User: The target is the DUF3151 domain-containing protein from Corynebacterium.

Target sequence: MEFKDMMAPPPVQLPDDPAAGKDLLNDDTALTHPDSPSVWAARARRELDGGDVLVAYAYARTGYHRSLDRLRANGWKGWGPVPYSHEPNRGVLESIAMLALTSQAIGDNAEYDRCRQMLSDADPAAAEKLL

Starting antibody Fv, numbered sequentially along each chain: VH: EVQLVQSGAEVKKPGASVKVSCKASGYISTSSKAYWVRQAPGQGLEWIGEIYPLSEVTNFNEKFKSRATLTVDTSTSTAYLELSSLRSEDTAVYYCARSKRNTYWGQGTLVTVSS VL: DIQMTQSPSSLSASVGDRVTITCKASQNVRFLVAWFQQKPGKAPKGLIRSTDILESGVPSRFSGSGSGTDFTLTISSLQPEDFATYYCQQNWSFPKTFGQGTKVEIK

Folding the sequences together gives this model.
């Protein structure tokens, strides 16, 4: 057994977000592409900006779940880099960030800490930018 | 209807601190964040920072982070900005704001820093 | 910091004119731009959030548009009470920076 075989996984490079090129806030986009992390992250951000923190949290939770689906379907092993510089990854990172920010808004400090750490593990510069 | 009422004008010497209060009257959700903006005479608007009342987590403009403290007392629906090590360029009107569906603004508090 | 650059810095207009103010972000801010109106000696007043959502009680002559880096506030038929300074603000990343303002004056 060689320690090389236990090296960190390569950076995740997702295919295009299912809603790429679409108006992310349009209801029809969400209905057509409910598996898009970008759709739910955008809707969560709009609701948080408008002060509807529980609705924002629900959308962020949905985006987070769909993000895990995409990561696992594309080689993510539960850890390793998910670079923000790769544009198709951005909806995933933004969904994790929205779950952190909405958890903060509702006072769920444990969930905030978990999401912040997850985002930082994926891309520390993105965590600084998005939080 | 929500109204934000800020504490009165203050005159301070360089090096002192100031604490501005912002009390909400009427109903406002405890999840509504509070944020602070200032405006120097004849100048535009400058975002200082924000606080979420439930978590008490703050986010700051780095320009102010070492000198500014944001707090909230949810029992009195009052947010506070404290700014220390005052300089003459800190002379400004300081506004609090609370956002829900709409943005509610306090009337402003003039802080004058002079020798 | 994301810079928000407004154009023009000032303009003169008559009652009834269509007025257009633009705001350009130095980085992509998605749809997270708000617009504020401020009259001398008064607190700012929210007009628009999230690019194009009017705040409650704001007249329908105000509208917003844009995405990414380029945003516009339009007043379709200027009224006497609309002579003020207008600010854009981005809400995408900290600090939540404002534009430098656009003063709308009577011609």
């Amino acid at each position: 057994m060689e320690f090389k075989d236990m090296m960190a996984p390569p950076p995740v490079q997702l295919p295009d977000d299912p809603a790429a090129g679409k108006d992310l806030l349009n209801d029809d986009t969400a209905l057509t592409h409910p598996d898009s992390p970008s759709v739910w992250a955008a809707r969560a951000r709009r609701e948080l900006d408008g002060g509807d923190v529980l609705v924002a949290y629900a959308y962020a939770r949905t985006g987070y779940h769909r993000s895990l689906d995409r990561l696992r379907a594309n080689g993510w092993k539960g850890w390793g880099p998910v670079p923000y510089s790769h544009e198709p990854n951005r909806g995933v990172l933004e969904s994790i960030a929205m779950l952190a920010l909405t958890s903060q808004a509702i006072g769920d400090n444990a969930e905030y800490d978990r999401c912040r750490q997850m985002l930082s593990d994926a891309d520390p510069a993105a965590a600084e930018k998005l939080l | 209807e929500v109204q934000l009422v800020q504490s009165g004008a203050e005159v301070k010497k360089p090096g002192a601190s100031v604490k501005v209060s912002c009390k909400a009257s009427g109903y406002i959700s405890t999840s509504s964040k509070a944020y602070w903006v200032r405006q120097a005479p004849g100048q535009g608007l400058e975002w200082i920072g924000e606080i979420y009342p439930l978590s008490e987590v703050t986010n700051f403009n780095e320009k102010f982070k070492s000198r500014a403290t944001l707090t909230v007392d949810t029992s009195t629906s009052t947010a506070y900005l404290e700014l220390s090590s005052l300089r003459s360029e800190d002379t400004a009107v300081y506004y609090c704001a609370r956002s829900k569906r709409n943005t509610y603004w306090g009337q402003g508090t003039l802080v004058t820093v002079s020798s | 910091d994301i810079q928000m650059t407004q154009s023009p810095s000032s303009l003169s207009a008559s009652v009834g004119d269509r007025v257009t103010i633009t705001c350009k972000a130095s980085q992509n801010v998605r749809f997270l731009v708000a617009w504020f109106q401020q009259k001398p000696g008064k607190a700012p007043k929210g007009l628009i959030r999230s690019t194009d959502i009017l705040e409650s009680g704001v007249p329908s002559r105000f509208s917003g548009s844009g995405s990414g880096t380029d945003f516009t506030l339009t007043i379709s038929s200027l009224q006497p009470e609309d002579f003020a300074t207008y600010y854009c603000q981005q809400n995408w990343s900290f600090p939540k920076t404002f534009g430098q303002g656009t003063k709308v004056e009577i011609k």

Reply: All structures and binding effects here are computed predictions that only experiments could confirm.

User: What does VH Y52L + VH R101K + VL L32A do?

Reply: The modelled interaction gets much weaker. In the starting design, VH Tyr52 rests on target Ala105, and VL Leu32 on target Arg45 and Asp49. VH Arg101 in CDR-H3 forms a salt bridge with target Asp52 and a backbone hydrogen bond with Gly50. The variant has no reliable pose, and the loss cannot be assigned to one substitution.

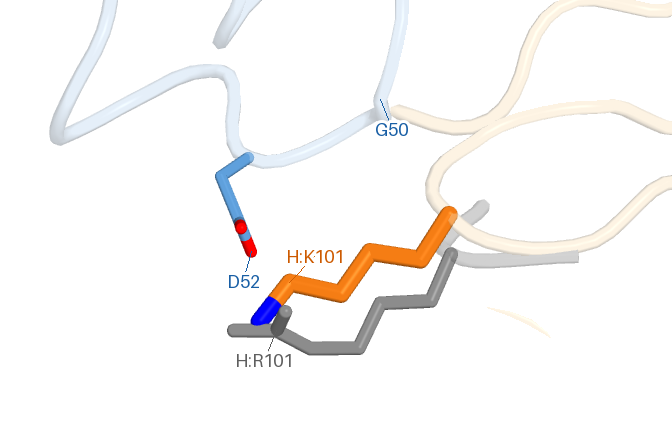
VH R101K laid onto the earlier pose near target Gly50 and Asp52, with the old side chain gray, the new one orange and target residues blue. Each close-up shows one of several predicted models, with close polar atoms joined by dashes; a bond that most other predictions lack is treated as absent in the text.

User: How about VH Y52F + VL W92L?

Reply: Again the modelled interaction is far weaker than at the start, and the placement is uncertain. Phenylalanine removes only a hydroxyl from VH Tyr52. Leucine replaces the broad CDR-L3 ring that covers target Arg45, Glu94 and Leu130, so lost packing is a plausible cause, though unproven.

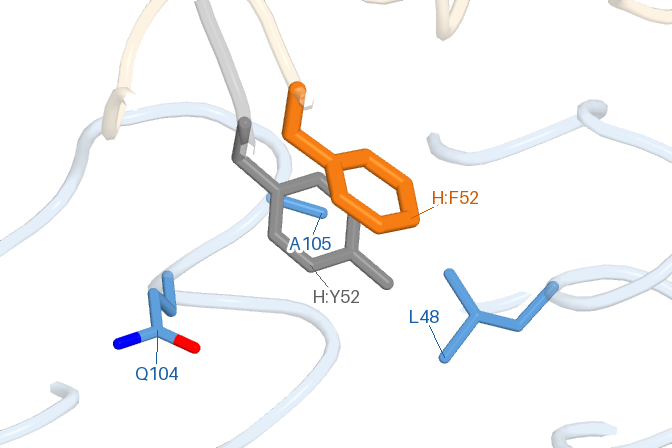
VH Y52F near target Leu48, Gln104 and Ala105.

User: And VH K100H + VL F31Y + VL S50H?

Reply: These greatly weaken the modelled interaction, leaving no dependable pose. VH Lys100 only grazes the target, but VL Phe31 in CDR-L1 nestles among target Leu25, Ala42, Arg45 and Arg46, and VL Ser50 hydrogen-bonds to target Asp49. An added hydroxyl or a bulky histidine may fit poorly there.

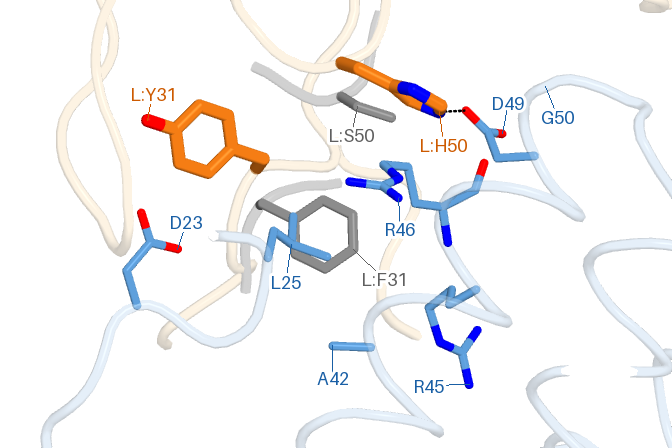
VL F31Y and VL S50H near target Leu25, Arg45, Arg46 and Asp49.

User: What happens with VH R101N + VL F31Q + VL I53W?

Reply: The modelled interaction gets weaker. Neutral asparagine cannot keep the salt bridge to target Asp52, glutamine replaces a nonpolar ring, and tryptophan enlarges the side chain lying against target Arg46. Any could contribute, and the new contacts cannot be trusted.

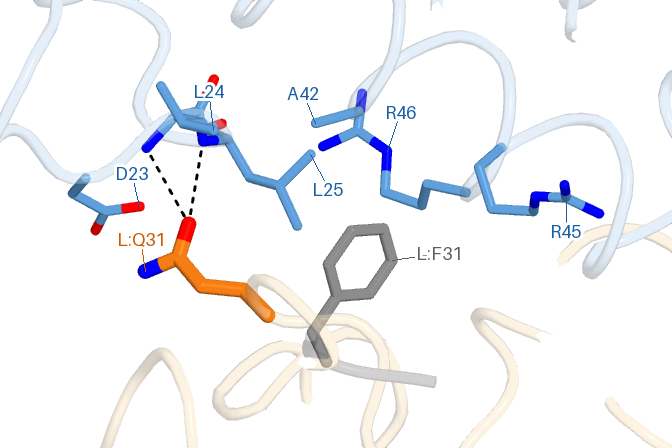
VL F31Q near target Leu25, Ala42, Arg45 and Arg46.

User: What about VH S55T + VL N91S?

Reply: A weaker modelled interaction results, with no settled pose. VH Ser55 in CDR-H2 hydrogen-bonds to the backbone of target Gln104, while VL Asn91 just brushes target Arg45 and Asp49. Threonine keeps the hydroxyl, but its extra methyl might crowd that close approach.

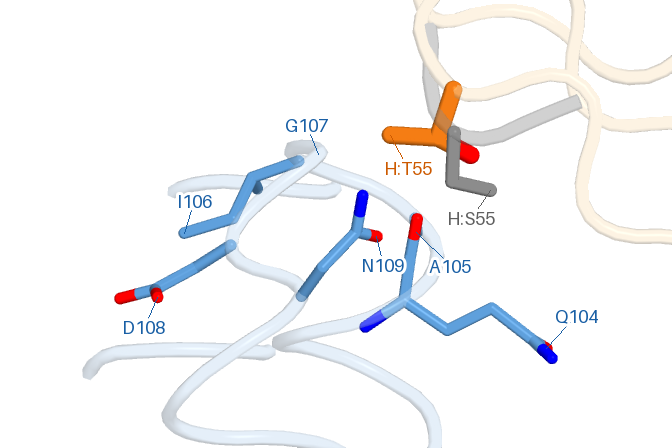
VH S55T laid onto the earlier pose near target Gln104 through Asn109.

User: What does VL R49H do alone?

Reply: It makes the modelled interaction much weaker. Although it is a framework residue, VL Arg49 lies against target Gly50, next to the acidic Asp49. The variant cannot be placed reliably, but the shorter, mostly neutral histidine presumably lacks the reach or charge this spot needs.

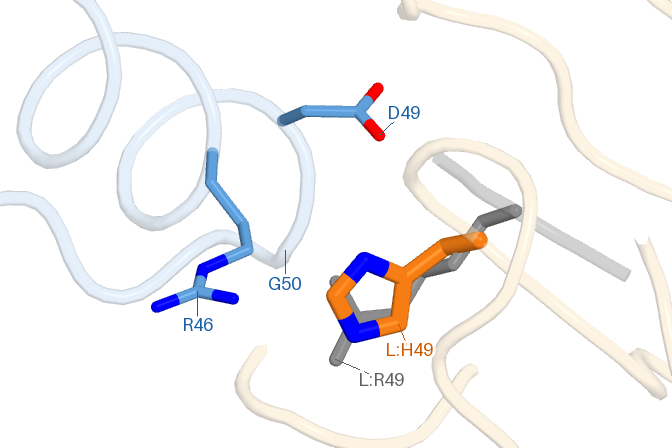
VL R49H near target Arg46, Asp49 and Gly50.

User: And VH S99Q?

Reply: The modelled interaction gets stronger, and this variant becomes the running best. VH Ser99 in CDR-H3 has no lasting contact with the target. Glutamine hydrogen-bonds to the backbone of target Asp49 and sits against Gly50, so its longer arm apparently bridges a gap that serine cannot.

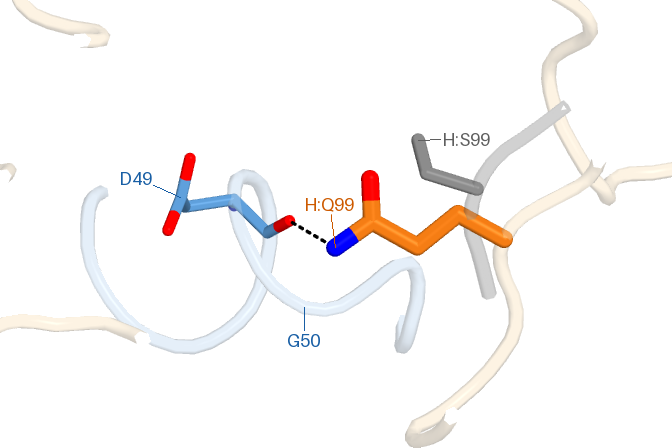
VH S99Q near target Asp49 and Gly50.

User: On that background, what about VH E56G + VL E55L + VL N91R?

Reply: They strengthen the modelled interaction, and all three join the running best. VL Arg91 in CDR-L3 turns a glancing contact into a salt bridge with target Asp49. The other two positions make no steady contact before or after, though removing two negative charges might help near an acidic patch. The salt bridge is the likeliest contributor, but it is not isolated. Meanwhile, target Gly50 loses its packing with VH Gln99 and its backbone bond with VH Arg101.

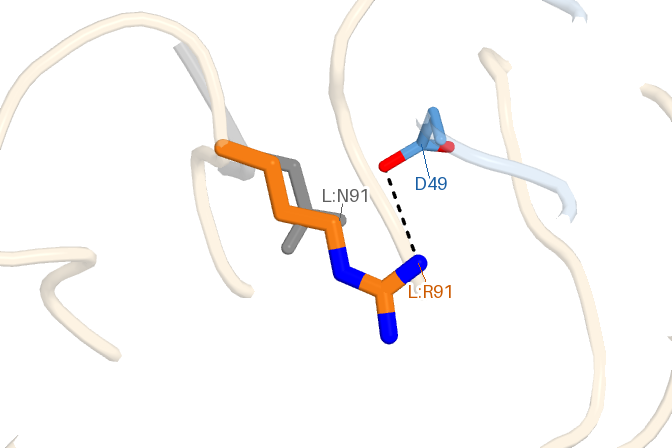
VL N91R beside target Asp49.

User: How does VH S31R + VL R30L + VL R91Y compare?

Reply: Its modelled interaction is much weaker than that of the running best, and its pose is unresolved. The VL substitutions remove the charges that pair with target Glu94 and Asp49, while VH gains a bulky arginine where serine skims target Val53 and Ala105. Their separate effects are unclear.

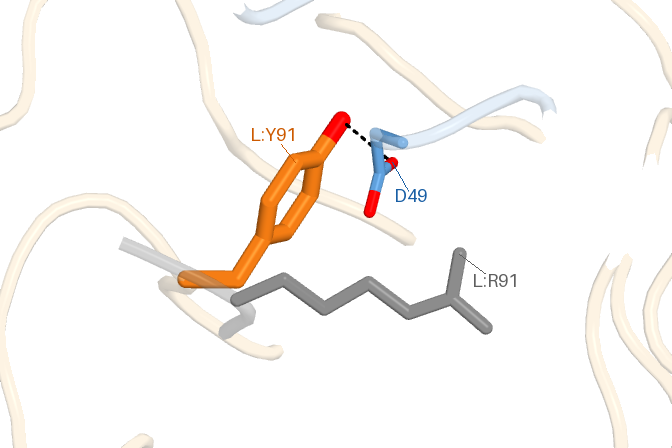
VL R91Y beside target Asp49.

User: And VH Y52Q + VL F31I + VL S50G?

Reply: The modelled interaction weakens sharply, with no trustworthy placement. One ring is taken from target Gln104 and Ala105, and another from the patch around Leu25. Glycine also lacks the hydroxyl that bonds to target Asp49, so several losses may combine.

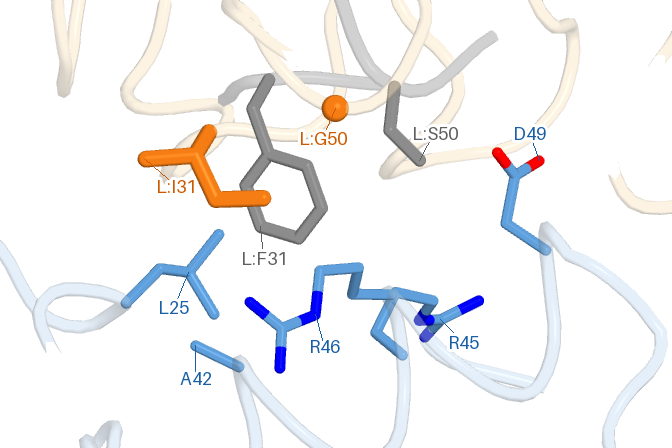
VL F31I and VL S50G near target Leu25, Arg45, Arg46 and Asp49.

User: What comes of VH V57T + VL R91Y?

Reply: The modelled interaction gets weaker, despite several new contacts. VH Thr57 hydrogen-bonds to target Gln104, which valine simply leans on, and touches Tyr112. VL Tyr91 trades the salt bridge for a hydrogen bond to target Asp49 and adds a backbone bond to Arg45. Elsewhere, VH Ser55 and VH Asn59 gain hydrogen bonds, but VH Gln99 and VL Leu32 lose their hold on target Asp49, and VL Arg49 leaves Gly50. The additions seem not to repay the disruption around target Asp49.

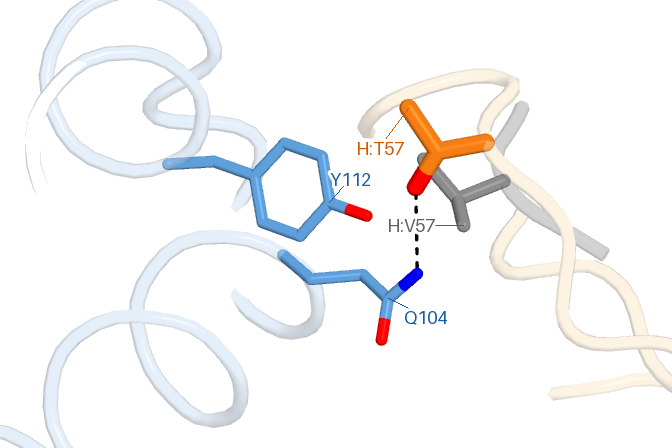
VH V57T near target Gln104 and Tyr112.

User: What about VL F31Q + VL F94W?

Reply: The result is a far weaker modelled interaction, with a shifted pose. VL Gln31 touches target Asp23 and Leu25 but gives up the ring's contacts with Ala42, Arg45 and Arg46. VL Trp94 meets target Leu101, whereas phenylalanine only grazes Leu131. VH Lys33 gains a salt bridge to target Asp49, but VL Leu32 and VL Arg49 lose packing. This suggests the ring helps seat VL against that helix.

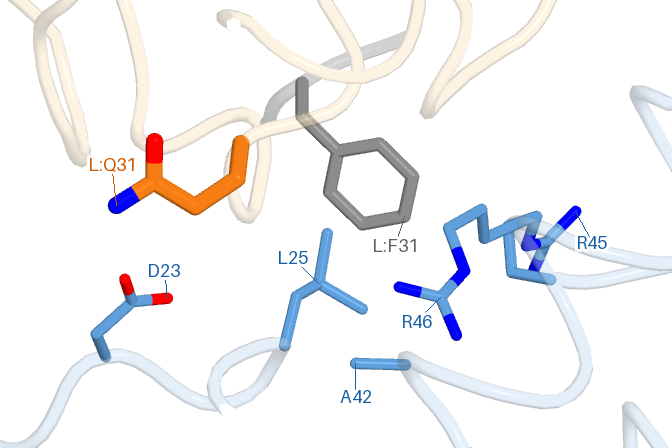
VL F31Q near target Asp23, Leu25, Ala42, Arg45 and Arg46.

User: And VH Y52S + VL L32F + VL S50T?

Reply: Here the modelled interaction gets much weaker, and the antibody docks differently. VH Ser52 has no steady contact. VL Phe32 lies on target Leu48 and Asp49 instead of Arg45 and Asp49, and VL Thr50 touches Asp49 without serine's hydrogen bond. The larger VL side chains may not fit the original arrangement.

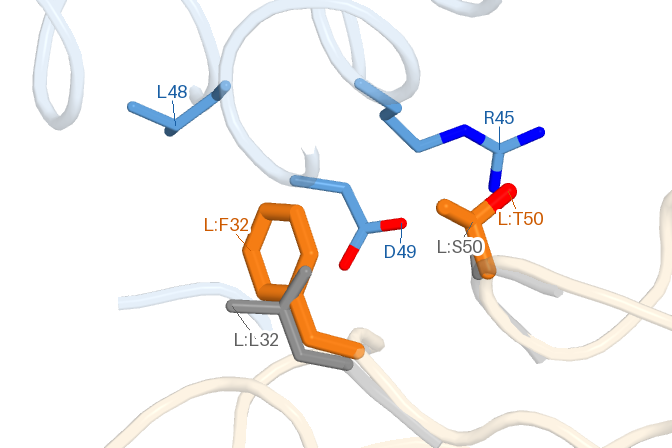
VL L32F and VL S50T near target Arg45, Leu48 and Asp49, with the old binder laid onto the new pose.

User: What does VL R30T do?

Reply: The modelled interaction stays about the same, so the running best keeps arginine. Threonine loses the salt bridge to target Glu94 and makes no lasting contact, while VL Arg91 gains packing against target Asp49. The lost bridge appears dispensable.

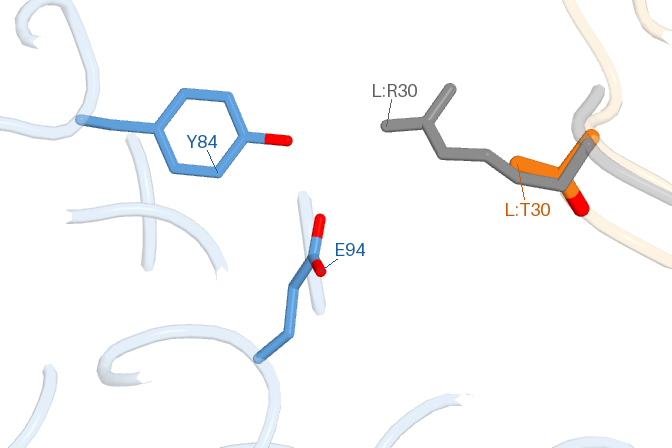
VL R30T near target Tyr84 and Glu94.

User: And VH L54A?

Reply: It leaves the modelled interaction essentially unchanged and is not carried forward. Leucine in CDR-H2 rests on target Ile106, whereas alanine only skims Ala105, Ile106 and Gly107. That hydrophobic contact seems to add little.

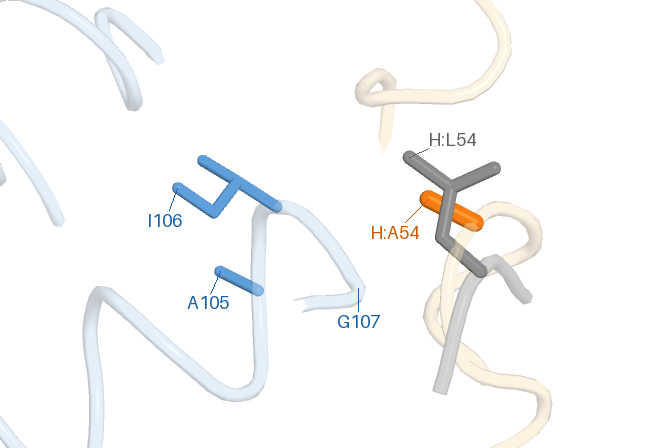
VH L54A near target Ala105, Ile106 and Gly107.

User: What about VH L54G + VL F31L?

Reply: The modelled interaction becomes much weaker, without a reliable pose. Since VH position 54 tolerates alanine, suspicion falls on losing the VL Phe31 ring, although glycine could also loosen CDR-H2.

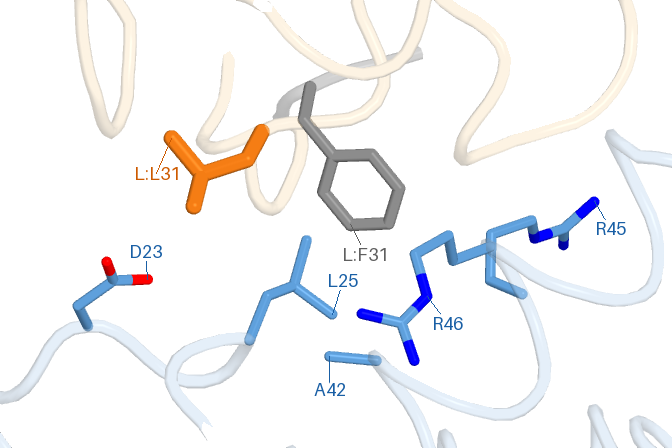
VL F31L near target Leu25, Ala42, Arg45 and Arg46.

User: And VH Y52L + VH T103A?

Reply: This pair strengthens the modelled interaction and joins the running best. VH Leu52 keeps tyrosine's contact with target Gln104 but not Ala105, and VH position 103 in CDR-H3 has no steady contact either way. The contacts do not explain the gain. Y52L also appears in the first, much weaker variant, so either its companions cause that loss or the background matters.

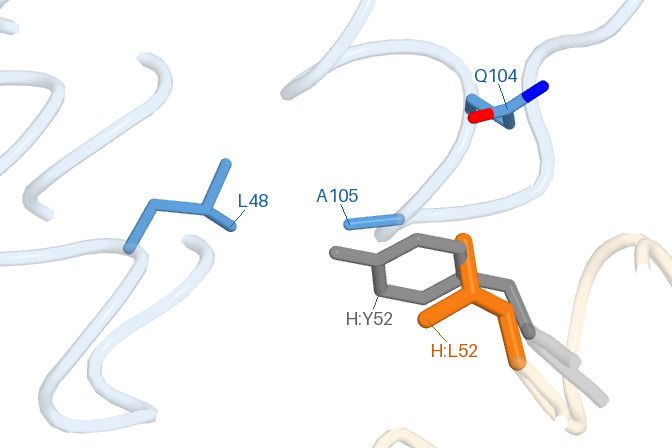
VH Y52L near target Leu48, Gln104 and Ala105.

User: Which design is best overall?

Reply: It is the one carrying VH Y52L + E56G + S99Q + T103A and VL E55L + N91R. Its modelled interaction is much stronger than the starting design's, and its interface is confidently predicted.

Final sequences: VH: EVQLVQSGAEVKKPGASVKVSCKASGYISTSSKAYWVRQAPGQGLEWIGEILPLSGVTNFNEKFKSRATLTVDTSTSTAYLELSSLRSEDTAVYYCARQKRNAYWGQGTLVTVSS VL: DIQMTQSPSSLSASVGDRVTITCKASQNVRFLVAWFQQKPGKAPKGLIRSTDILLSGVPSRFSGSGSGTDFTLTISSLQPEDFATYYCQQRWSFPKTFGQGTKVEIK

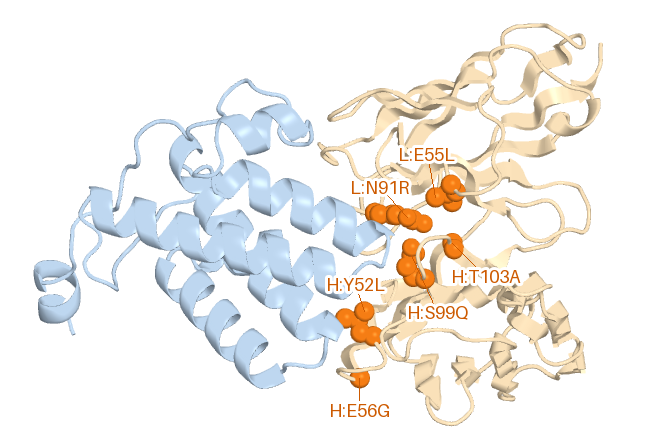
The whole final complex, with the target pale blue, the binder pale orange and side chains that differ from the start as orange spheres.

User: What does this target want from a binder?

Reply: The predictions favor a close grip on the target helix bearing Arg45, Arg46, Asp49 and Gly50. Target Asp49 takes a positive charge from VL Arg91, a small hydroxyl from VL Ser50 and a backbone hydrogen bond from VH Gln99. Framework VL Arg49 covers target Gly50 and, in the final design, bonds to the backbone of Arg46, while VH Arg101 pairs with target Asp52.

Nonpolar packing comes from the rings of VL Phe31 and VL Trp92, supported by VL Leu32 and VL Ile53. At target Gln104, the predictions favor the small hydroxyl of VH Ser55 flanked by VH Leu52 and VH Val57. VL Arg30 and VH Leu54 look more negotiable.

The predictions argue against histidine at VL position 49 and against trading the contacts with target Asp49 for hydrogen bonds elsewhere. They also discourage replacing VL Phe31 or enlarging VL Ser50: every such variant weakens the modelled interaction, though always alongside other substitutions.